# Antibody mutations at the PhnA interface

The target is the alkylphosphonate utilization operon protein PhnA.

Target sequence: MWSGDDAVQVVVYRLLSKLAMQDQLDMMYLEEETREWAEAGLVLVEIVRDSNGNILEEGDAVSIIKDLPVKGAGFTAKQGTTVKNIRMVLDDATHIQGRVNGTMIFLKTDFLKKL

Starting antibody Fv, with heavy (HC) and light (LC) chains each numbered sequentially: VH: QVQLVQSGAEVKKPGSSVKVSCKASGGSISNYTISWVRQAPGQGLEWMGWILLLLGITNYAQKFQGRVIITADESSNTAYMELNSLKSEDTAVYYCAKDWIEIERGDDFSGPTAFDIWGQGTMVTVSS VL: DIVLTQTPLSLPVSLGDQASISCRSSQSFEEDDDGDVLHWYLQKPGQSPKLLIYKVSNRASGVPDRFSGSGSGTDFTLKISRVEAEDLGVYFCSQIDLDMSITFGAGTKLELK

This is the structural model for those sequences.
Amino acid sequence: MWSGDDAVQVVVYRLLSKLAMQDQLDMMYLEEETREWAEAGLVLVEIVRDSNGNILEEGDAVSIIKDLPVKGAGFTAKQGTTVKNIRMVLDDATHIQGRVNGTMIFLKTDFLKKL
Amino acid sequence: QVQLVQSGAEVKKPGSSVKVSCKASGGSISNYTISWVRQAPGQGLEWMGWILLLLGITNYAQKFQGRVIITADESSNTAYMELNSLKSEDTAVYYCAKDWIEIERGDDFSGPTAFDIWGQGTMVTVSS
Amino acid sequence: DIVLTQTPLSLPVSLGDQASISCRSSQSFEEDDDGDVLHWYLQKPGQSPKLLIYKVSNRASGVPDRFSGSGSGTDFTLKISRVEAEDLGVYFCSQIDLDMSITFGAGTKLELK
């Protein structure tokens, strides 16, 4: 039952979902098992957006748009700081994970701008 | 200042589950990242996952995803690690460890850095 | 995923010797705006690990000044200027990855020859 065509369909389905291309997604035909497989991946990957609504992805670079006191770390992440190679937080689309001053921190996406 | 005291040694059969507790004193467990690290006999340290209870955040090592559940209870000041579907390879000493940074609720906050306080370890033996 | 490679895996010494332990990371944390972060733990026989050095070169509370850490990029070193009996045990390096997962090196056993 499983084939390389099924895996390609899953990848395409997930990509169209990530890009919010509903018209193309609605035209796509998947068998129930393949659809369940594709949708299981969507539960694990939420769409994360910066302060302007731009989509954020693993590995993106962002800029901090205002001074951010970092709770527990004893420093403030300054406006204009670039945070490279960001990582998503499982089940929390309001934050990303980034490294600032050598410390891994959780940054609220409302205060970030995609570079 | 903070101390971590773990539950006692356990002997388990393959296919069963184990739940190890880690009780804190001298500080609130909810304000620290608590990691679980295991060490098989004669082997190195293997990180399993961590929890930050204050914010409801967990992170699991990919090797243990789907088998490990890390929880914590503020009222008892205790963290727990449950490992399911035990195999003989899971025989190890299981440690809990506290990150040194105290976390407060806010918009932006620190993740784990370094573990300054470790529990005494809990030996879990899996044999038929 | 980060792989931390420690060398040597076993380091036999006499008391009073200088000892040097290496940790090499498979992933660079050398980024223009960030510093490198690596930690060292000591596990003495029959004990839990204890934090020894944090953020490459900072000694944890109560750690004697005969311990020093250094390095950058992918290469880090722990040195003990004069080994004492209380220093025997297994030394682990550790890093945190960008997804906040944690990796340990395999350990270096410092032991009497």

All structures and binding effects here are computed, and only experiments could confirm them.

## The rim near target Thr103

Q: What does HC Glu104→Phe + LC Lys55→Ser do?

A: This mutant ranks worse than the starting design, which remains the baseline. HC Glu104 in CDR-H3 only grazes target Lys71, as LC Lys55 in CDR-L2 does target Thr103. Both charges disappear, but the mutant cannot be placed reliably, so the cause is unclear.

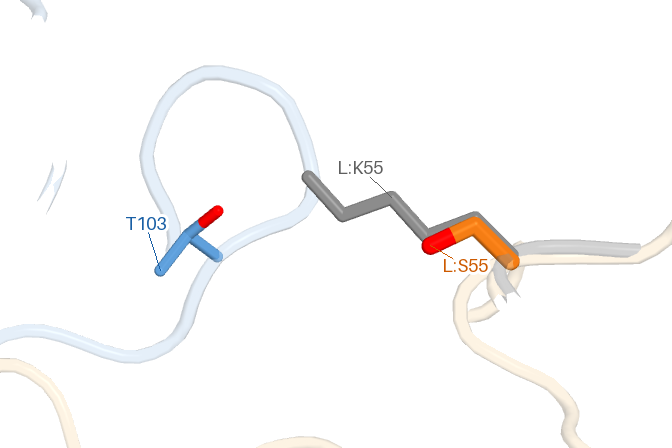
LC Lys55→Ser overlaid on the baseline pose near target Thr103, with the old side chain gray, the new one orange and the target blue. The close-ups each come from a single predicted structure, whose polar contacts are dashed; the description keeps to bonds found in a majority of the models.

Q: How does LC Lys55→Tyr fare alone?

A: Predicted affinity is lower. A bulky ring replaces the flexible, charged chain beside target Thr103, and no dependable pose emerges. Lysine may matter more than its marginal contact suggests.

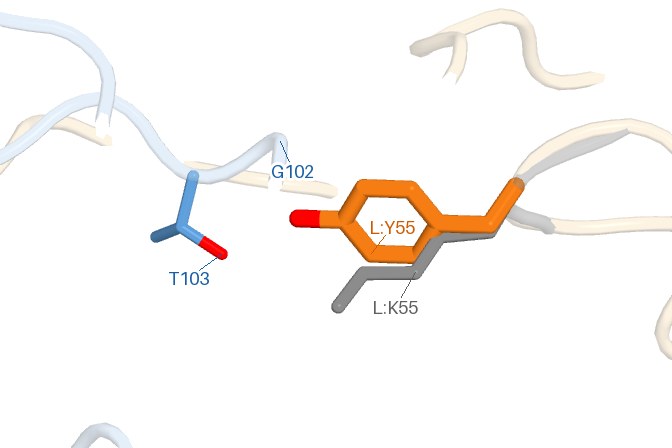
LC Lys55→Tyr overlaid on the baseline pose near target Gly102 and Thr103.

## Around target Phe106 and Arg99

Q: What follows from HC Phe109→Trp + LC Val37→Ala?

A: The pair is predicted to be harmful. HC Phe109 in CDR-H3 lies against target His95 and Phe106, pairing backbones with the latter, while LC Val37 in CDR-L1 meets target Gly102. Tryptophan might crowd its site or alanine leave a gap, but the new geometry is uncertain.

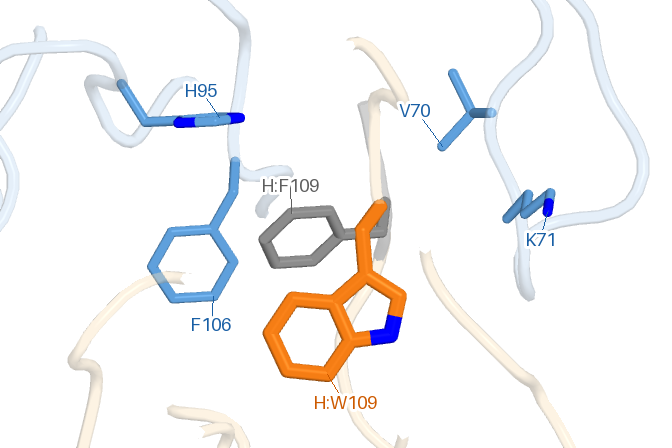
HC Phe109→Trp with target Val70, Lys71, His95 and Phe106.

Q: What about HC Ile57→His + HC Thr113→Pro?

A: A weaker binder is expected, with no trustworthy pose. HC Ile57 in CDR-H2 rests on target Phe106, and HC Thr113 in CDR-H3 brushes target Thr103. Polar histidine could spoil a hydrophobic contact, or proline could distort the loop.

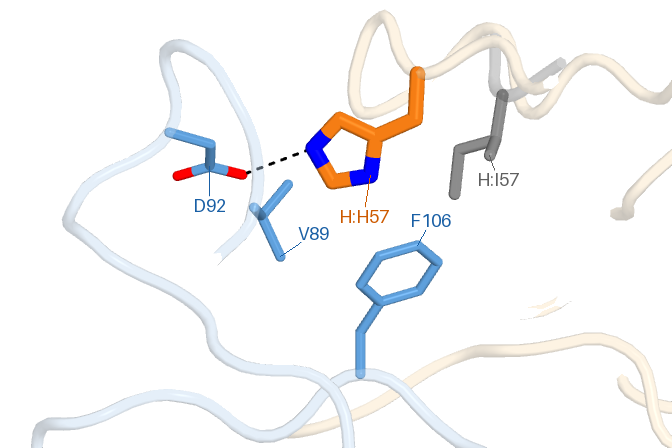
HC Ile57→His with target Val89, Asp92 and Phe106.

Q: What does LC Phe29→Ile do in CDR-L1?

A: It is predicted to be harmless, ranking about level, and is not kept. Phenylalanine leans on target Arg99, whereas isoleucine finds no lasting partner. LC Val37 also leaves target Gly102, but a new salt bridge from LC Asp32 to target Arg99 may compensate.

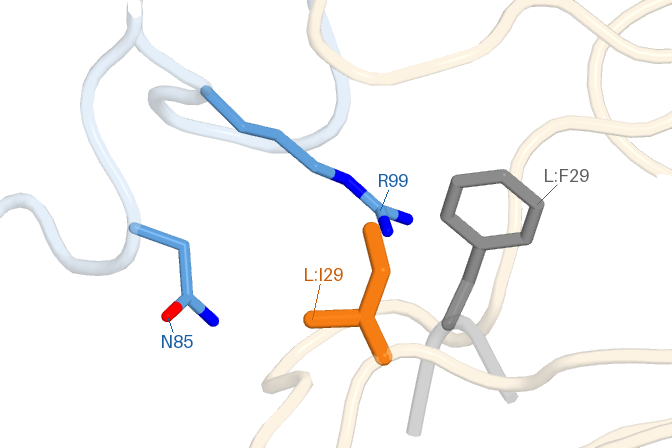
LC Phe29→Ile near target Asn85 and Arg99, with the old binder overlaid on the new pose.

## CDR-H3 along the target strands

Q: How does HC Glu104→Leu + HC Phe109→His compare?

A: It ranks worse and lacks a reliable pose. Leucine removes a charge near target Lys71, while histidine offers target His95 and Phe106 a smaller, more polar ring. Either could be responsible.

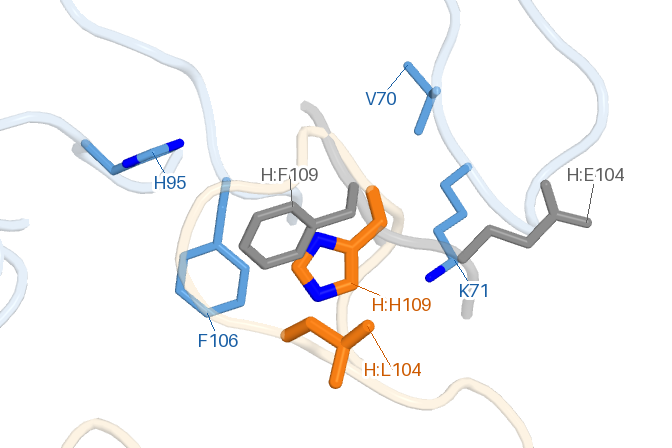
HC Glu104→Leu + HC Phe109→His with target Lys71, His95 and Phe106.

Q: What happens with HC Ser110→Asp + LC Asp99→Ser?

A: They are predicted to destabilize the complex, leaving its arrangement unresolved. HC Ser110 pairs backbones with target Lys71, and LC Asp99 in CDR-L3 skims target Arg87 and Gln97. A carboxylate may be hard to accommodate so near the target backbone, though the LC mutation could also contribute.

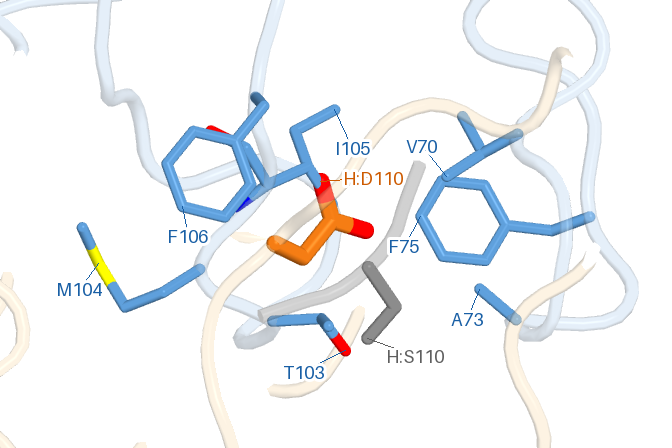
HC Ser110→Asp overlaid on the baseline pose near target Val70, Ala73 and Ile105.

Q: And HC Asp107→Arg + HC Ser110→Ala?

A: Predicted affinity is lower. HC Asp107 forms a salt bridge with target Lys108, touches target Phe111 and makes a backbone hydrogen bond to target His95. Arginine might repel the lysine, and alanine removes the serine hydroxyl, but no firm pose tests either explanation.

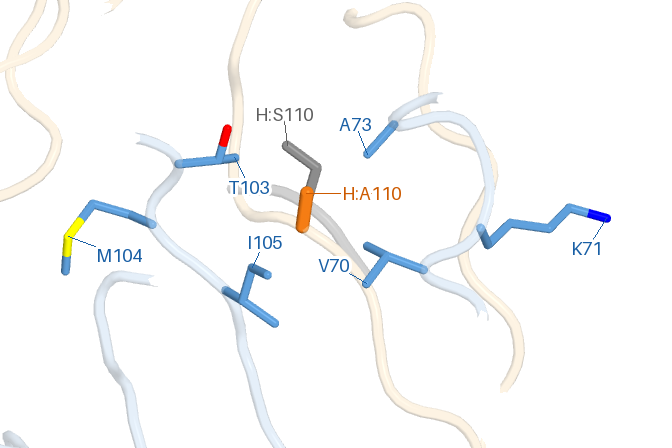
HC Ser110→Ala with target Val70, Lys71 and Ala73.

Q: What is the effect of HC Glu104→Asn + HC Gly111→Arg?

A: The mutant is expected to be a weaker binder, and its placement is uncertain. HC Gly111 pairs backbones with target Met104, a close approach that may leave no room for arginine. The charge near target Lys71 is also lost again.

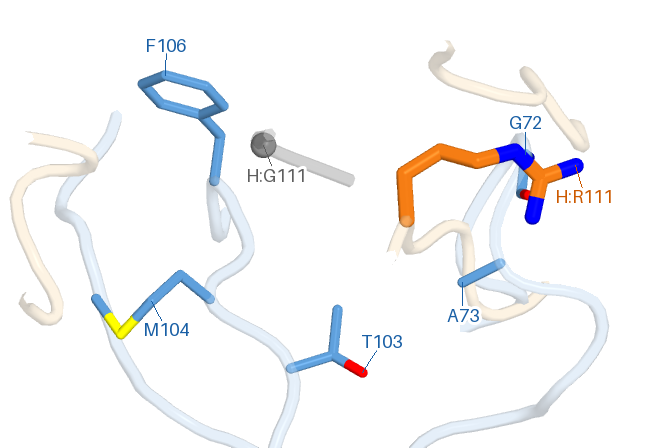
HC Gly111→Arg overlaid on the baseline pose near target Thr103, Met104 and Phe106.

Q: Where does HC Phe109→Tyr + LC Leu98→Glu rank?

A: It ranks worse, without a convincing pose. Tyrosine adds a hydroxyl near target His95 and Phe106, and glutamate puts a charge where the CDR-L3 leucine meets target Asn85, Arg87 and Met104. Burying either polar group may be costly.

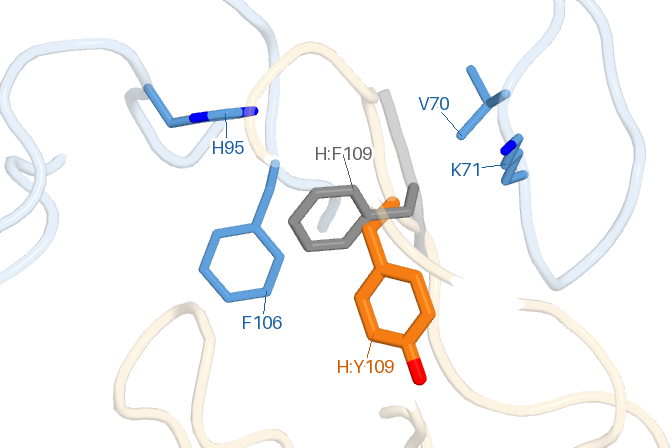
HC Phe109→Tyr with target Val70, Lys71, His95 and Phe106.

## CDR-H1 and CDR-L1

Q: What does HC Asn31→Ser + LC Asp32→Tyr do?

A: It ranks far better and becomes the baseline. Neither residue at HC 31 holds a target contact. LC Asp32 scarcely reaches target Lys84, whereas tyrosine's broad ring settles against target Asn101.

The pose also shifts. HC Ile101 and HC Asp107 now press against target Lys71, and HC Glu102 makes a backbone hydrogen bond to it. HC Asp107 gives up target Lys108 and Phe111, salt bridge included. These contacts cannot separate the two mutations' contributions.

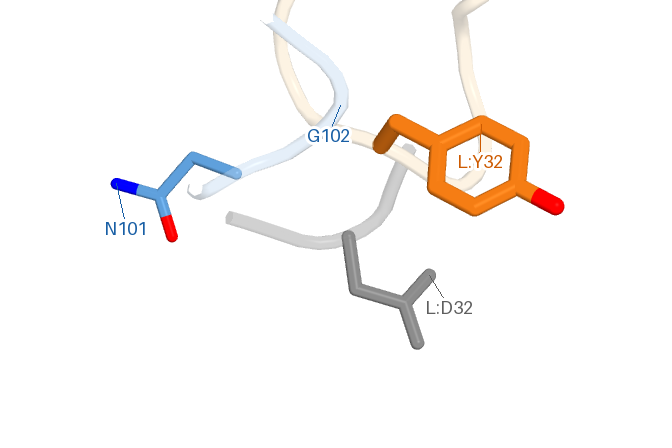
LC Asp32→Tyr near target Asn101 and Gly102, with the old binder overlaid on the new pose.

## CDR-H3 near target Lys71 and Lys108

Q: How does this baseline respond to HC Gly106→Glu + HC Phe109→Val?

A: Predicted affinity is far lower, and no clear pose results. HC Gly106 lightly touches target Lys108, while HC Phe109 now nestles against target Lys71, His95 and Phe106. Valine may be too short to fill that space, or losing glycine may strain the loop.

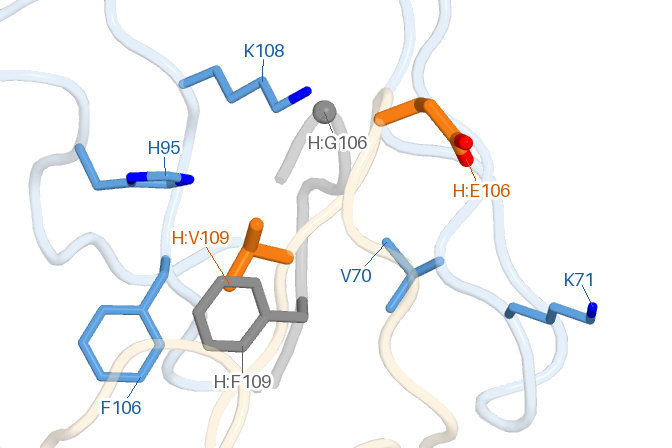
HC Gly106→Glu + HC Phe109→Val with target Lys71, His95, Phe106 and Lys108.

Q: What comes of HC Asp108→Glu + HC Thr113→Tyr?

A: They are predicted to destabilize the complex greatly. HC Asp108 fits against target Leu68, Leu107 and Lys108 and hydrogen-bonds to the backbones of target Lys71 and Lys108. HC Thr113 sits on target Gly72. Both replacements are larger, so crowding is plausible, although their contacts are unresolved.

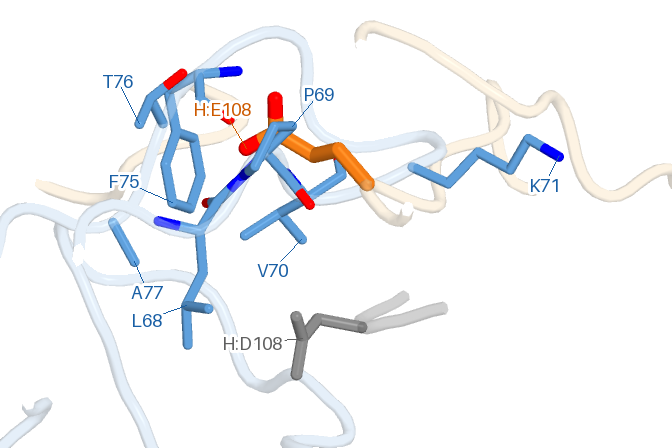
HC Asp108→Glu overlaid on the baseline pose near target Leu68, Val70 and Lys71.

Q: What about HC Phe109→Tyr + LC Tyr32→Phe?

A: A much weaker binder is expected, with no secure placement. The ring beside target Phe106 gains a hydroxyl, and the ring on target Asn101 loses one. HC Tyr109 now features in two poorer mutants, which makes it a suspect without isolating its effect.

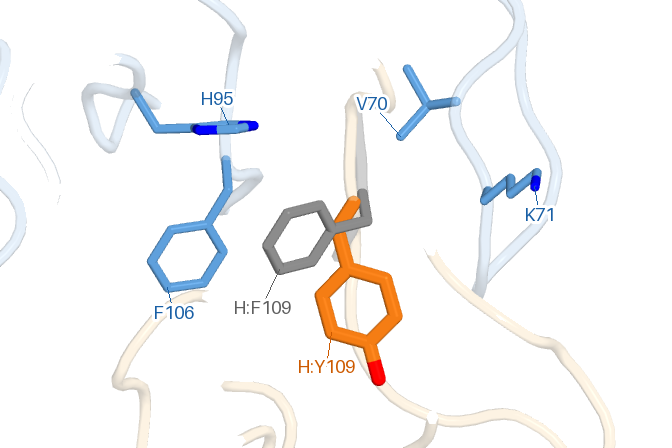
HC Phe109→Tyr beside target Lys71, His95 and Phe106.

Q: What does HC Asp108→Asn do alone?

A: Predicted affinity is far higher, and the mutation joins the baseline. Asparagine keeps the hydrogen bonds and the contacts with target Leu68 and Leu107, while trading packing against target Lys108 for Val70. A neutral amide of similar size probably suits these hydrophobic neighbours better than a carboxylate. Elsewhere, LC Tyr32 reaches target Ala73, and LC Asp99 gains a salt bridge with target Arg99.

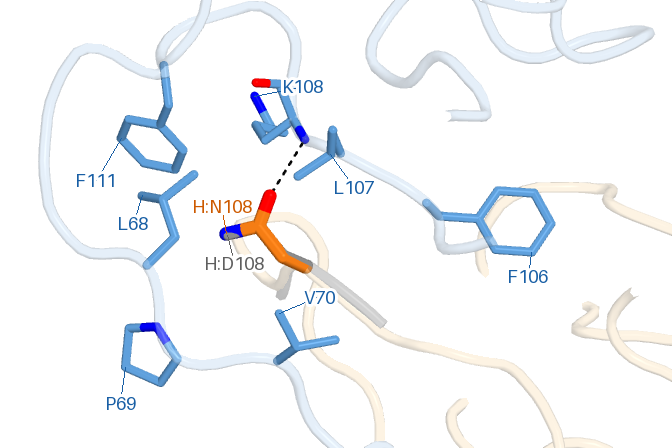
HC Asp108→Asn with target Leu68, Val70, Leu107 and Lys108.

Q: And HC Asp107→Glu?

A: It is predicted to be harmful, so aspartate stays. Both acids form a salt bridge with target Lys71 and a backbone hydrogen bond to target His95. However, HC Ile103 loses its packing against target Lys71, HC Ser110 loses a hydrogen bond to that residue's backbone, and LC Tyr32 leaves target Ala73. The longer side chain may unsettle the interface, even though HC Asn108 gains packing against target Lys108.

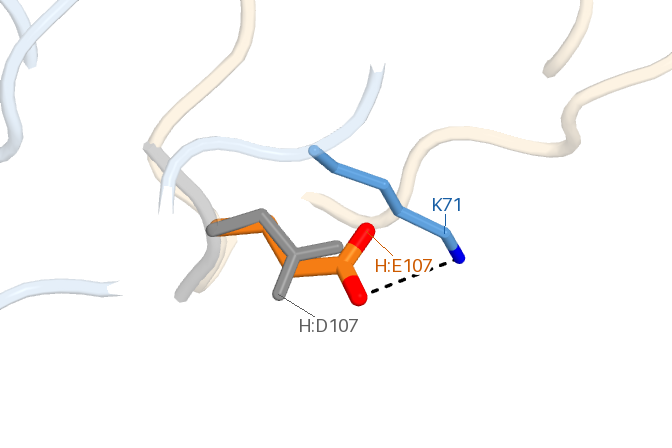
HC Asp107→Glu with target Lys71.

## The CDR-H2 and CDR-L1 flanks

Q: How does HC Ile57→Val + LC Tyr32→Trp fare?

A: It is expected to be a stronger binder and becomes the baseline. Valine keeps hydrophobic contact with target Val89 and Phe106 but no longer reaches Asp92. Tryptophan stays against target Ala73 and Phe75, replacing tyrosine's hydrogen bond to target Thr103 with packing. LC Leu98 gains a backbone hydrogen bond to that threonine. The larger ring may cover this patch better, but neither mutation is tested alone.

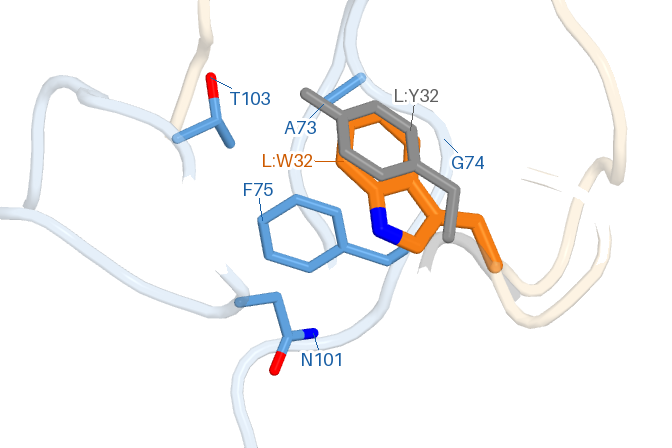
LC Tyr32→Trp with target Ala73, Phe75 and Thr103.

## The whole interface

The best design ranks far better than the start and carries HC Asn31→Ser + HC Ile57→Val + HC Asp108→Asn + LC Asp32→Trp.

Final sequence: VH: QVQLVQSGAEVKKPGSSVKVSCKASGGSISSYTISWVRQAPGQGLEWMGWILLLLGVTNYAQKFQGRVIITADESSNTAYMELNSLKSEDTAVYYCAKDWIEIERGDNFSGPTAFDIWGQGTMVTVSS VL: DIVLTQTPLSLPVSLGDQASISCRSSQSFEEWDDGDVLHWYLQKPGQSPKLLIYKVSNRASGVPDRFSGSGSGTDFTLKISRVEAEDLGVYFCSQIDLDMSITFGAGTKLELK

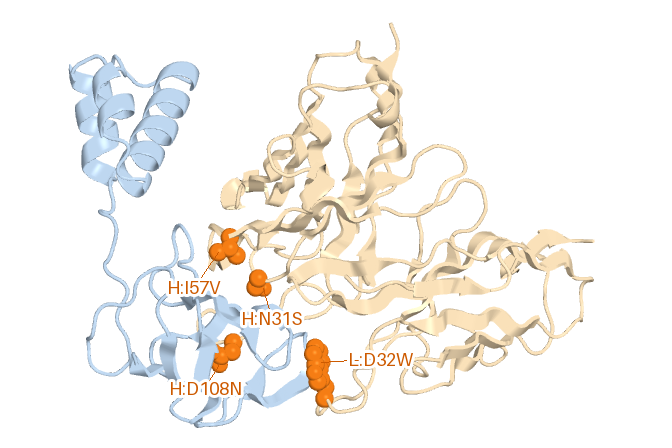
The final complex, with PhnA pale blue, the antibody pale orange and side chains that differ from the start as orange spheres.

The predictions favor a CDR-H3 that pairs its backbone with target Lys71 and Phe106. The clearest side-chain preferences are neutral asparagine at HC 108, among target Leu68, Val70 and Leu107, and aspartate over glutamate at HC 107, beside target Lys71. Paired mutants also suggest keeping HC Phe109, small HC Ser110 and HC Gly111, and the less engaged HC Glu104 and HC Thr113.

On the flanks, the favored design has a large aromatic at LC 32 against target Ala73, Phe75 and Thr103, and a compact hydrophobic residue at HC 57 against target Val89 and Phe106. LC Asp33 and LC Asp34 pair backbones with target Gly74, LC Leu98 and LC Met100 engage target Met104, and LC Asp99 complements target Arg99.

The predictions disfavor tyrosine in place of LC Lys55 and, less conclusively, replacing HC Phe109 or adding bulk or charge where CDR-H3 runs close to the target backbone.